Client: What surface of the target does this minibinder cover?

Consultant: The target is a Sel1 repeat family protein from Vibrio, and the modelled site is a mostly helical surface mixing aromatic, aliphatic and acidic side chains. All structures and binding effects here are computed, not measured.

Client: The target sequence is: MQNLYFLFLVLFVSACSENEKNIAKLSGNSLSNAESVVSTHELYAEANELYEQGRISDAVTKLEVAVERGNEYGRELLGLILLREPSVQNIARGFSLMSDAAQGGLASAQFYLGSCLYDDGCYLPENKTLSAYYLSQAFENGEMGAEMLLGFLDDELGEVKLSPKEFESMLEQYKNNL

The starting binder, 68 residues long, is: MKESREELLKLFYNWAVKYGKLKDKKEVVKFLREFAADPKNRKIRGYSEQFLKYVEKMKEVADELEKE

The two are predicted to dock like this:
């Protein structure tokens, strides 16, 4: 017997996403057919399994193809691996891939970057203003743990407000200094 | 961690109340323990090591809350 609260949550998410009904349009014109999309998702799933097995270089090889074909989750995972795995580490590229995934709306990528920028974690220089922005986005997109770190940031910085244009400018400057 | 135990207690309590819509300390203690014990919250790829340190602290904070 299904939990009615889960059914309501699913319905609310679906109704709230009506204003986001262009998600398919955001990816639509870049894809040639449904078979190509399925193949790209299979590459991501295979890479994820390889990474969980500790086969990092093999995972990266598959993720490079998935990213080339436009897989957003592949972009996030490749970014994460390039940030944290010494054998293939590339900080500037890893940040660029992860920030692209975060700008695409992946709450997990937003939370990861917000947490990393909170202090000098993840081999990334600290930037608490960008941290607060990313954590706020992650919280709005369902990452409830993000509010915990926002509480610490509110005590330190006060409320941080950035327009989308100001955020994009700070992000580009941050990238250029990596 | 740079936060004192008292600061962590207040922040975790307030977070649990706000996130979980919880009514009292008994519910907050239960929530913090369940969150910290859930393998999903300890093995989720994408969590920074900083956030995972806070998850590891939640059980200790819940134990302190229960004693008060």
């Amino acid at each position: 017997m299904q939990n009615l609260y889960f059914l309501f949550l699913v319905l609310f998410v679906s109704a709230c996403s009506e204003n986001e009904k262009n998600i398919a349009k955001l990816s639509g014109n870049s894809l040639s057919n449904a078979e190509s999309v399925v193949s790209t998702h299979e590459l991501y799933a295979e890479a994820n399994e390889l990474y969980e097995q500790g086969r990092i270089s093999d995972a990266v090889t598959k993720l490079e193809v998935a990213v080339e074909r436009g897989n957003e989750y592949g972009r996030e995972l490749l970014g994460l691996i390039l940030l944290r795995e010494p054998s293939v580490q590339n900080i500037a590229r890893g940040f660029s891939l992860m920030s692209d995934a975060a700008q695409g709306g992946l709450a997990s990528a937003q939370f990861y970057l917000g947490s990393c920028l909170y202090d000098d974690g993840c081999y990334l220089p600290e930037n608490k203003t960008l941290s607060a922005y990313y954590l706020s986005q992650a919280f709005e997109n369902g990452e409830m743990g993000a509010e915990m770190l926002l509480g610490f940031l509110d005590d330190e910085l006060g409320e941080v407000k950035l327009s989308p244009k100001e955020f994009e400018s700070m992000l580009e400057q941050y990238k250029n200094n990596l | 961690m740079k936060e004192s135990r008292e600061e962590l207690l207040k922040l975790f309590y307030n977070w649990a109340v706000k996130y979980g819509k919880l009514k009292d300390k008994k519910e907050v203690v239960k929530f913090l323990r369940e969150f910290a014990a859930d393998p999903k919250n300890r093995k989720i790829r994408g969590y920074s090591e900083q956030f995972l340190k806070y998850v590891e602290k939640m059980k200790e904070v819940a134990d302190e809350l229960e004693k008060e």

Will methionine in place of the binder's Trp15 let it engage the target more strongly?

Consultant: No, less strongly, by prediction. This removes a large ring from helix 1, but neither version docks reliably, so contacts cannot explain the loss.

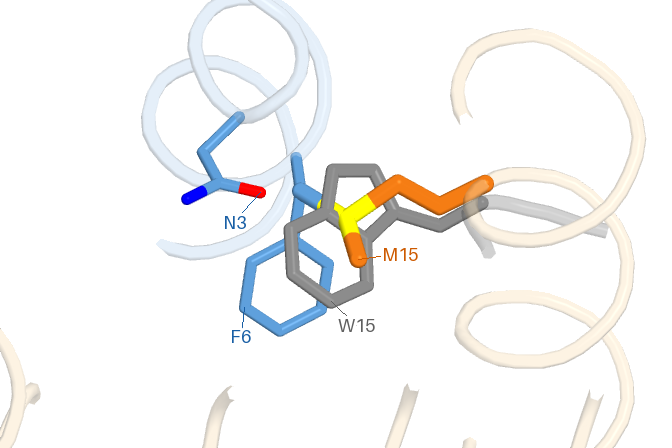
Methionine in place of Trp15, old binder overlaid on the new pose, with the old side chain gray, the new orange, and target Asn3 and Phe6 blue. Here and below, any dashes link polar atoms that lie close in one sampled model; the text goes by what most predictions agree on, which may be fewer bonds.

Client: My colleague thinks threonine in place of Ser48 weakens binding. Is that true?

Consultant: No, predicted binding is comparable. The extra methyl group in this loop leaves the pose uncertain, and serine stays.

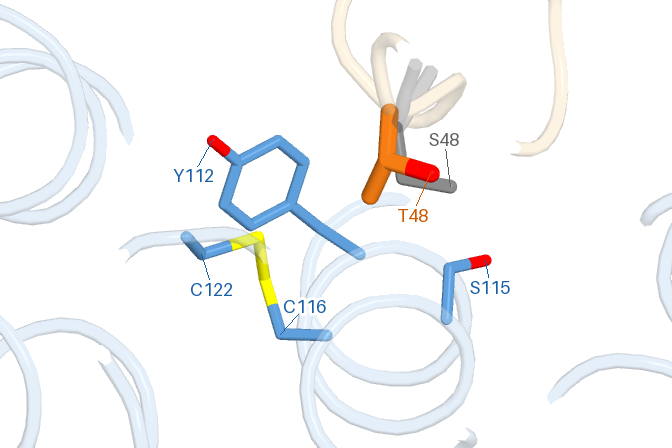
Threonine in place of Ser48, with target Tyr112, Ser115, Cys116 and Cys122.

Client: With glutamine in place of Leu11, how well does it bind?

Consultant: Probably less well than before. A hydrophobic side chain in helix 1 turns polar, with no dependable pose to show why that matters.

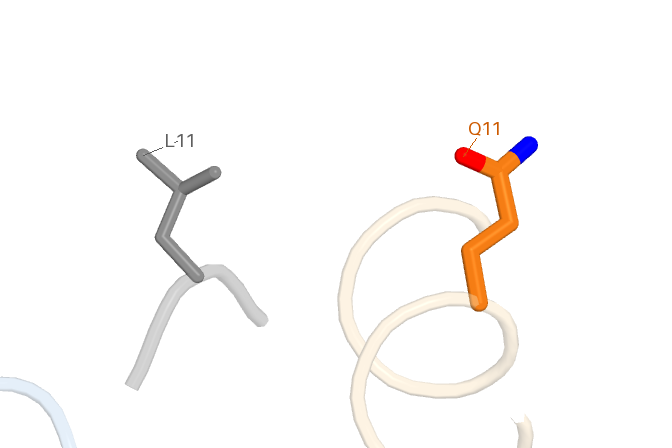
Glutamine in place of Leu11, old binder overlaid on the new pose.

Client: Estimate the effect of methionine in place of Phe51.

Consultant: It likely impairs binding. Helix 3 trades a rigid ring for a flexible chain, though the docking remains too uncertain to interpret.

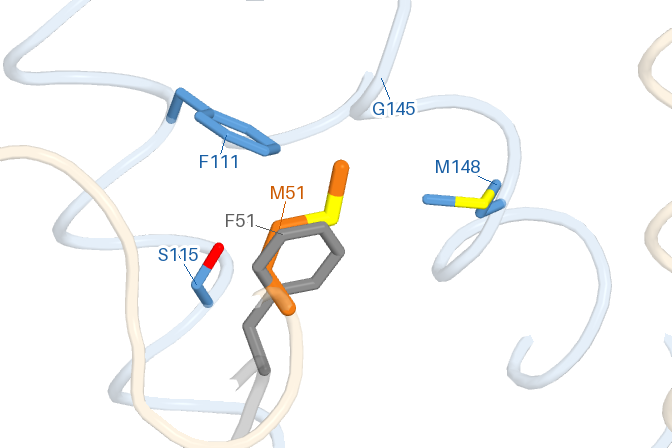
Methionine in place of Phe51, with target Phe111, Ser115, Gly145 and Met148.

Client: Will phenylalanine in place of Asn41 strengthen binding?

Consultant: Yes, greatly, in the prediction, and this becomes the parent sequence for further edits. The binder now adopts a defined pose, yet this loop residue makes no consistent target contact. It may act indirectly, by shaping the loop.

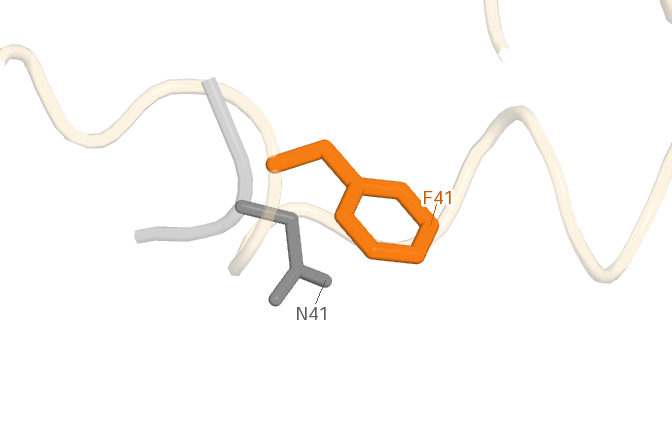
Phenylalanine in place of Asn41, with no target residue close enough to draw.

Client: Does phenylalanine in place of Tyr54 bind more poorly, as my colleague suspects?

Consultant: Yes, predicted binding is far weaker. The helix 3 ring still lies against target Tyr118, Met148, Leu149 and Phe152, but lacks the hydroxyl that bonded to Asp119. The pose shifts, and binder Lys2 and Trp15 lose contacts, suggesting that the hydroxyl helps position the binder.

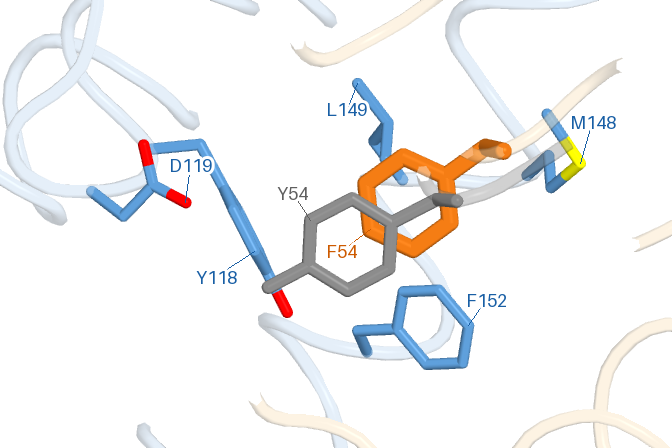
Phenylalanine in place of Tyr54, with target Tyr118, Asp119, Met148 and Phe152.

Client: How does binding fare with leucine in place of Arg45?

Consultant: Probably far less well. This loop arginine forms a salt bridge with target Glu52, hydrogen-bonds to Asn48, and rests against Tyr5, Tyr51 and Leu77. Leucine can make neither polar link, which may be why the design has no reliable pose.

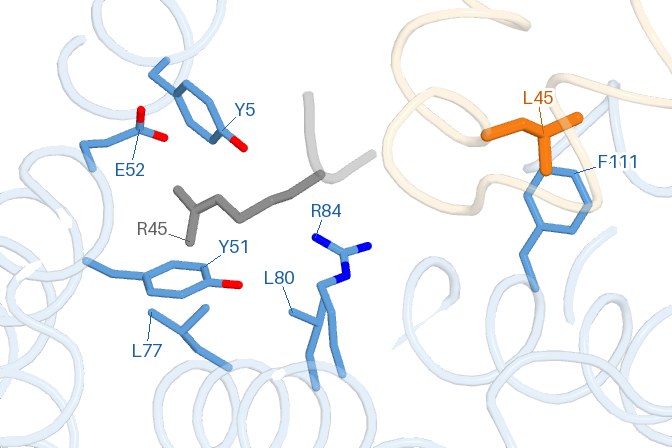
Leucine in place of Arg45, overlaid on the earlier pose, with target Tyr51, Glu52 and Leu77.

Client: Does phenylalanine in place of Leu11 improve, impair or maintain binding?

Consultant: It likely impairs it severely. Leucine touches target Phe152, while the ring also reaches Met148 and Gly151. The pose shifts, and although new contacts form, binder Lys2 loses target Asp119 and Asp120, and binder Phe12 loses Phe152. The added bulk seems to displace useful interactions.

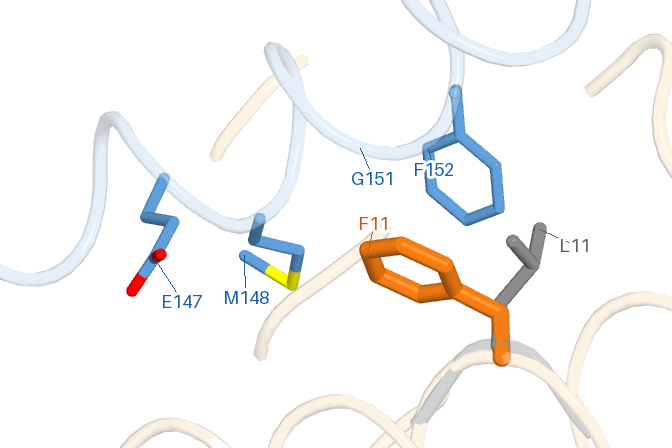
Phenylalanine in place of Leu11, old binder overlaid on the new pose, with target Met148, Gly151 and Phe152.

Client: Will arginine in place of Lys2, asparagine in place of Trp15 and histidine in place of Lys18 tighten binding?

Consultant: No, modelled binding is far weaker, with no settled pose. In the parent sequence, Lys2 pairs with target Asp120 and Glu126, Lys18 pairs with Asp154, and Trp15 covers Glu147, Met148 and Phe152. No single edit can be blamed.

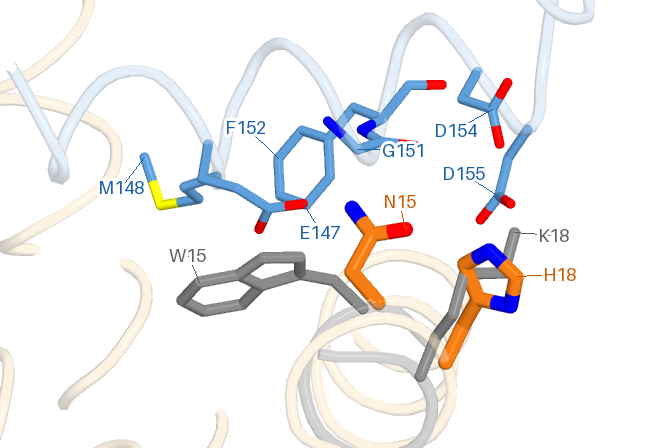
Asparagine in place of Trp15 and histidine in place of Lys18, overlaid on the earlier pose, with target Glu147, Phe152 and Asp154.

Client: My colleague expects weaker binding with threonine in place of Tyr54. Your opinion?

Consultant: The prediction agrees, by a wide margin, and the docking becomes uncertain. Threonine has a hydroxyl, but is presumably too short to reach target Asp119 or fill the space beside Tyr118 and Phe152.

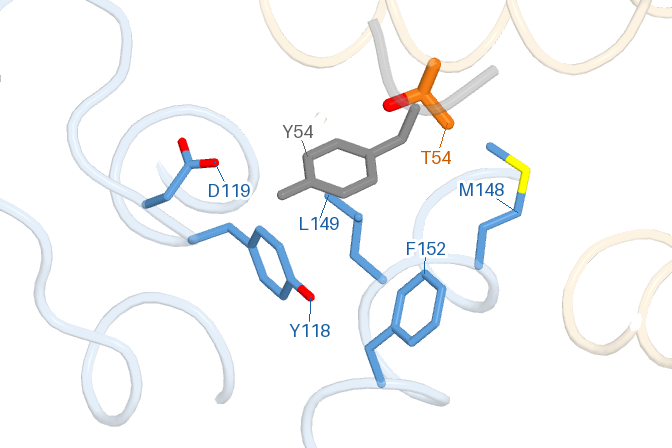
Threonine in place of Tyr54, with target Tyr118, Asp119 and Phe152.

Client: How well does it bind with histidine in place of Phe51?

Consultant: Probably much less well. Phenylalanine sits against target Phe111, Gly145, Met148 and Leu149, whereas histidine keeps only Phe111. The pose moves, and binder Met58 loses target Met148. This greasy patch appears to suit a smaller, polar ring poorly.

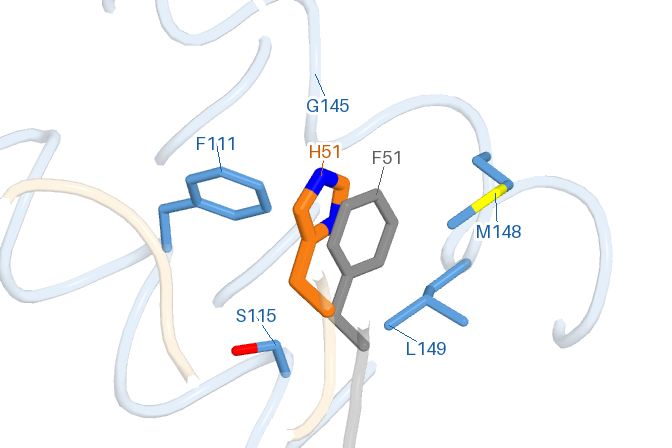
Histidine in place of Phe51, with target Phe111, Gly145, Met148 and Leu149.

Client: What is your estimate for arginine in place of Leu11?

Consultant: It likely impairs binding. Arginine keeps target Phe152 and adds a hydrogen bond to Tyr118 and a salt bridge to Glu156. However, it approaches the target's positive Lys128, and binder Lys2 loses both salt bridges, which may outweigh the gains.

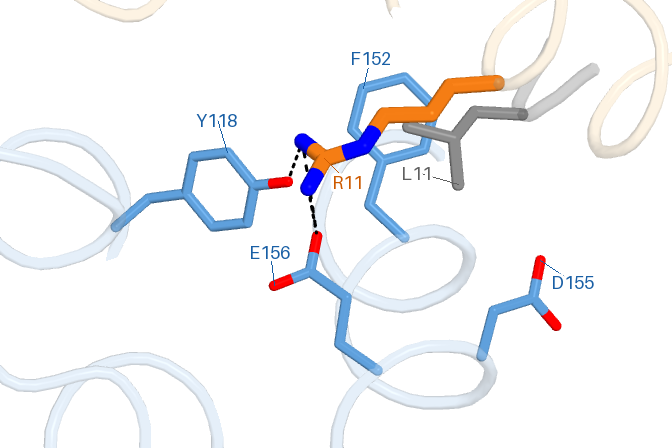
Arginine in place of Leu11, with target Tyr118, Phe152 and Glu156.

Client: Will alanine in place of Tyr19, asparagine in place of Arg45 and leucine in place of Ser48 give a stronger hold?

Consultant: No, a far weaker one is predicted, without a dependable pose. The edits remove Tyr19's ring from target Glu147, Arg45's charge from target Glu52, and Ser48's hydroxyl from target Ser115. The earlier arginine replacement makes position 45 a suspect, but the effects cannot be separated.

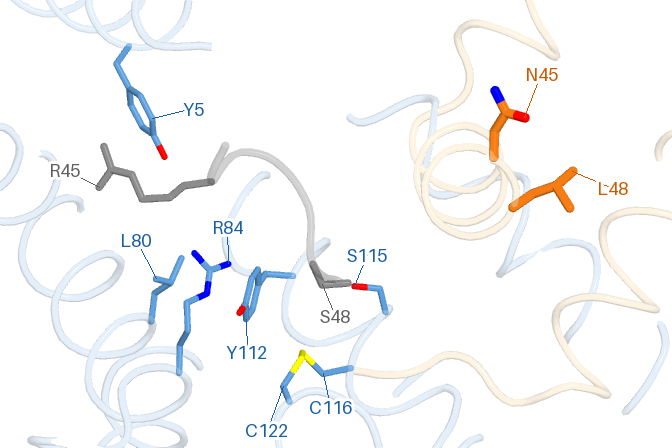
Asparagine in place of Arg45 and leucine in place of Ser48, overlaid on the earlier pose, with target Arg84, Tyr112 and Ser115.

Client: Is my colleague right that tryptophan in place of Phe35 weakens binding?

Consultant: No, it is predicted to bind more strongly, and becomes the parent sequence. From helix 2, phenylalanine only grazes target Gly145, while the larger ring settles against Gly145 and Met148. Filling that space plausibly outweighs binder Phe51 losing target Leu149.

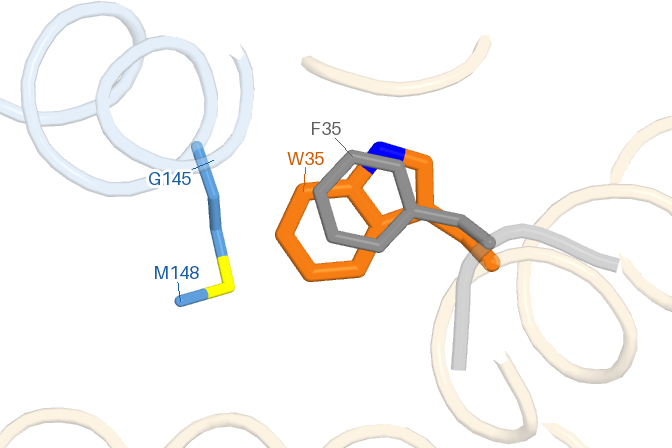
Tryptophan in place of Phe35, with target Gly145 and Met148.

Client: How does it bind with leucine in place of Gln50, tyrosine in place of Phe51 and leucine in place of Val55?

Consultant: Probably about as well as before, so these helix 3 edits are not kept. The new tyrosine adds target Leu149 and a hydrogen bond to Gly145's backbone. However, binder positions 50 and 54 lose hydrogen bonds to target Asp119, and binder Leu55 makes no lasting contact. Gains and losses may cancel.

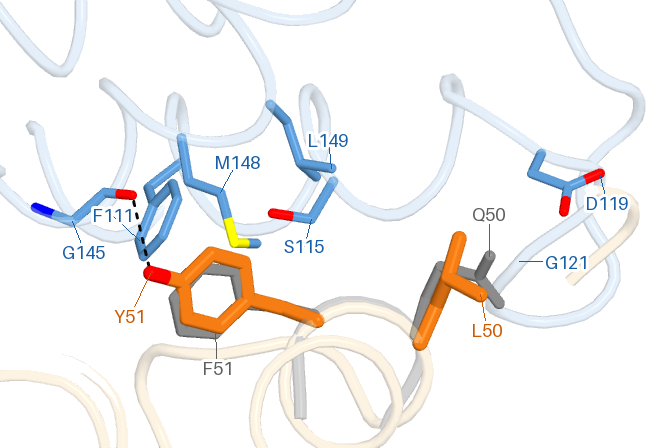
Tyrosine in place of Phe51 and leucine in place of Gln50, with target Phe111, Asp119 and Gly145.

Client: Estimate the effect of phenylalanine in place of Leu11 on this parent sequence.

Consultant: It likely impairs binding severely again. The ring adds target Met148 and Gly151, but binder Lys2 loses Asp119, and binder Trp15 loses its hydrogen bond to Glu147's backbone. Touching more of the target need not help.

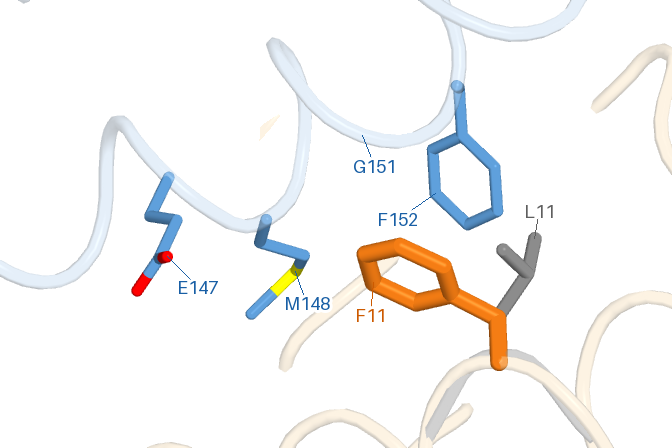
Phenylalanine in place of Leu11, old binder overlaid on the new pose, with target Glu147, Met148, Gly151 and Phe152.

Client: Will histidine in place of Glu3, phenylalanine in place of Trp15 and proline in place of Ser48 engage the target more strongly?

Consultant: Yes, more strongly, as modelled, and all three enter the parent sequence. In its loop, His3 keeps a hydrogen bond to target Tyr118, adds one to Glu156, and removes a negative charge near Asp119. Pro48 gives up a hydrogen bond but nestles against target Tyr112, Ser115, Cys116 and Cys122. Phe15 still touches target Glu147 and Met148, losing Phe152 and a hydrogen bond. Charge relief and loop fit could both help, though neither is isolated.

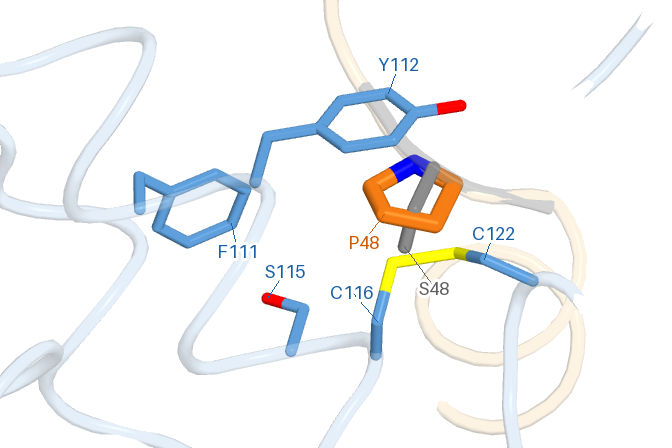
Proline in place of Ser48, with target Tyr112, Ser115, Cys116 and Cys122.

Client: My colleague thinks arginine in place of Lys2, asparagine in place of Gly46 and valine in place of Phe51 weaken binding. Do you agree?

Consultant: Yes, predicted binding is weaker. Arg2 keeps both salt bridges but loses target Asp119, and the loop's Asn46 only brushes target Tyr112. Val51 merely skims the patch that phenylalanine filled, a plausible cause, though the other edits may contribute.

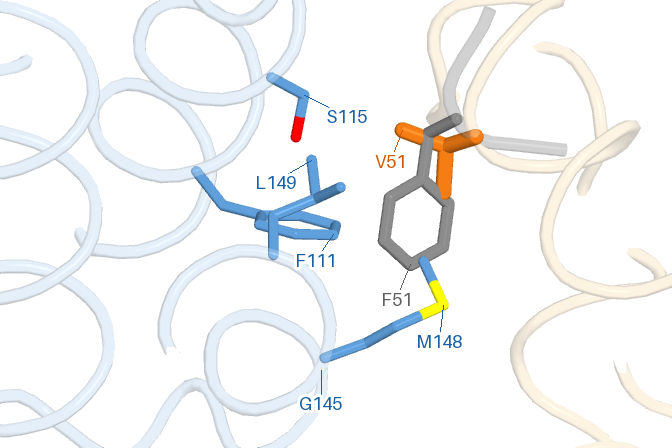
Valine in place of Phe51, with target Phe111, Ser115, Met148 and Leu149.

Client: Which design comes out best overall?

Consultant: The one carrying His3, Phe15, Trp35, Phe41 and Pro48. It has a confidently modelled interface and is predicted to bind far better than the start: MKHSREELLKLFYNFAVKYGKLKDKKEVVKFLREWAADPKFRKIRGYPEQFLKYVEKMKEVADELEKE

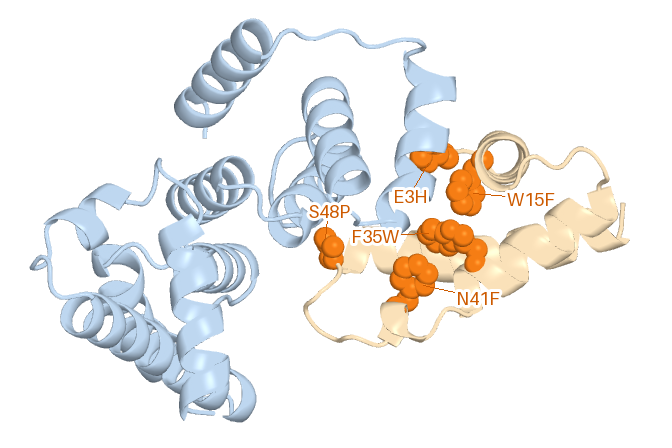
The whole final complex, target pale blue and binder pale orange, with side chains that differ from the start as orange spheres.

Client: What does this target want from a binder?

Consultant: The predictions favor aromatic side chains around target Met148: tryptophan at binder position 35, phenylalanine at 51, and tyrosine at 54, whose hydroxyl reaches target Asp119. Position 15 appears to accept tryptophan or phenylalanine, while 11 prefers leucine beside target Phe152.

Around that core, they favor binder Lys2 and Lys18 facing acidic residues, and Arg45 reaching target Asn48 and Tyr51. Binder Phe41 helps without a steady contact, and His3 and Pro48 are supported only together with Phe15.

They argue against bulkier or polar residues at 11, smaller or flexible ones at 51, and giving up Arg45 or Tyr54. They also disfavor new contacts that cost binder Lys2 its hold on the target's acidic loop.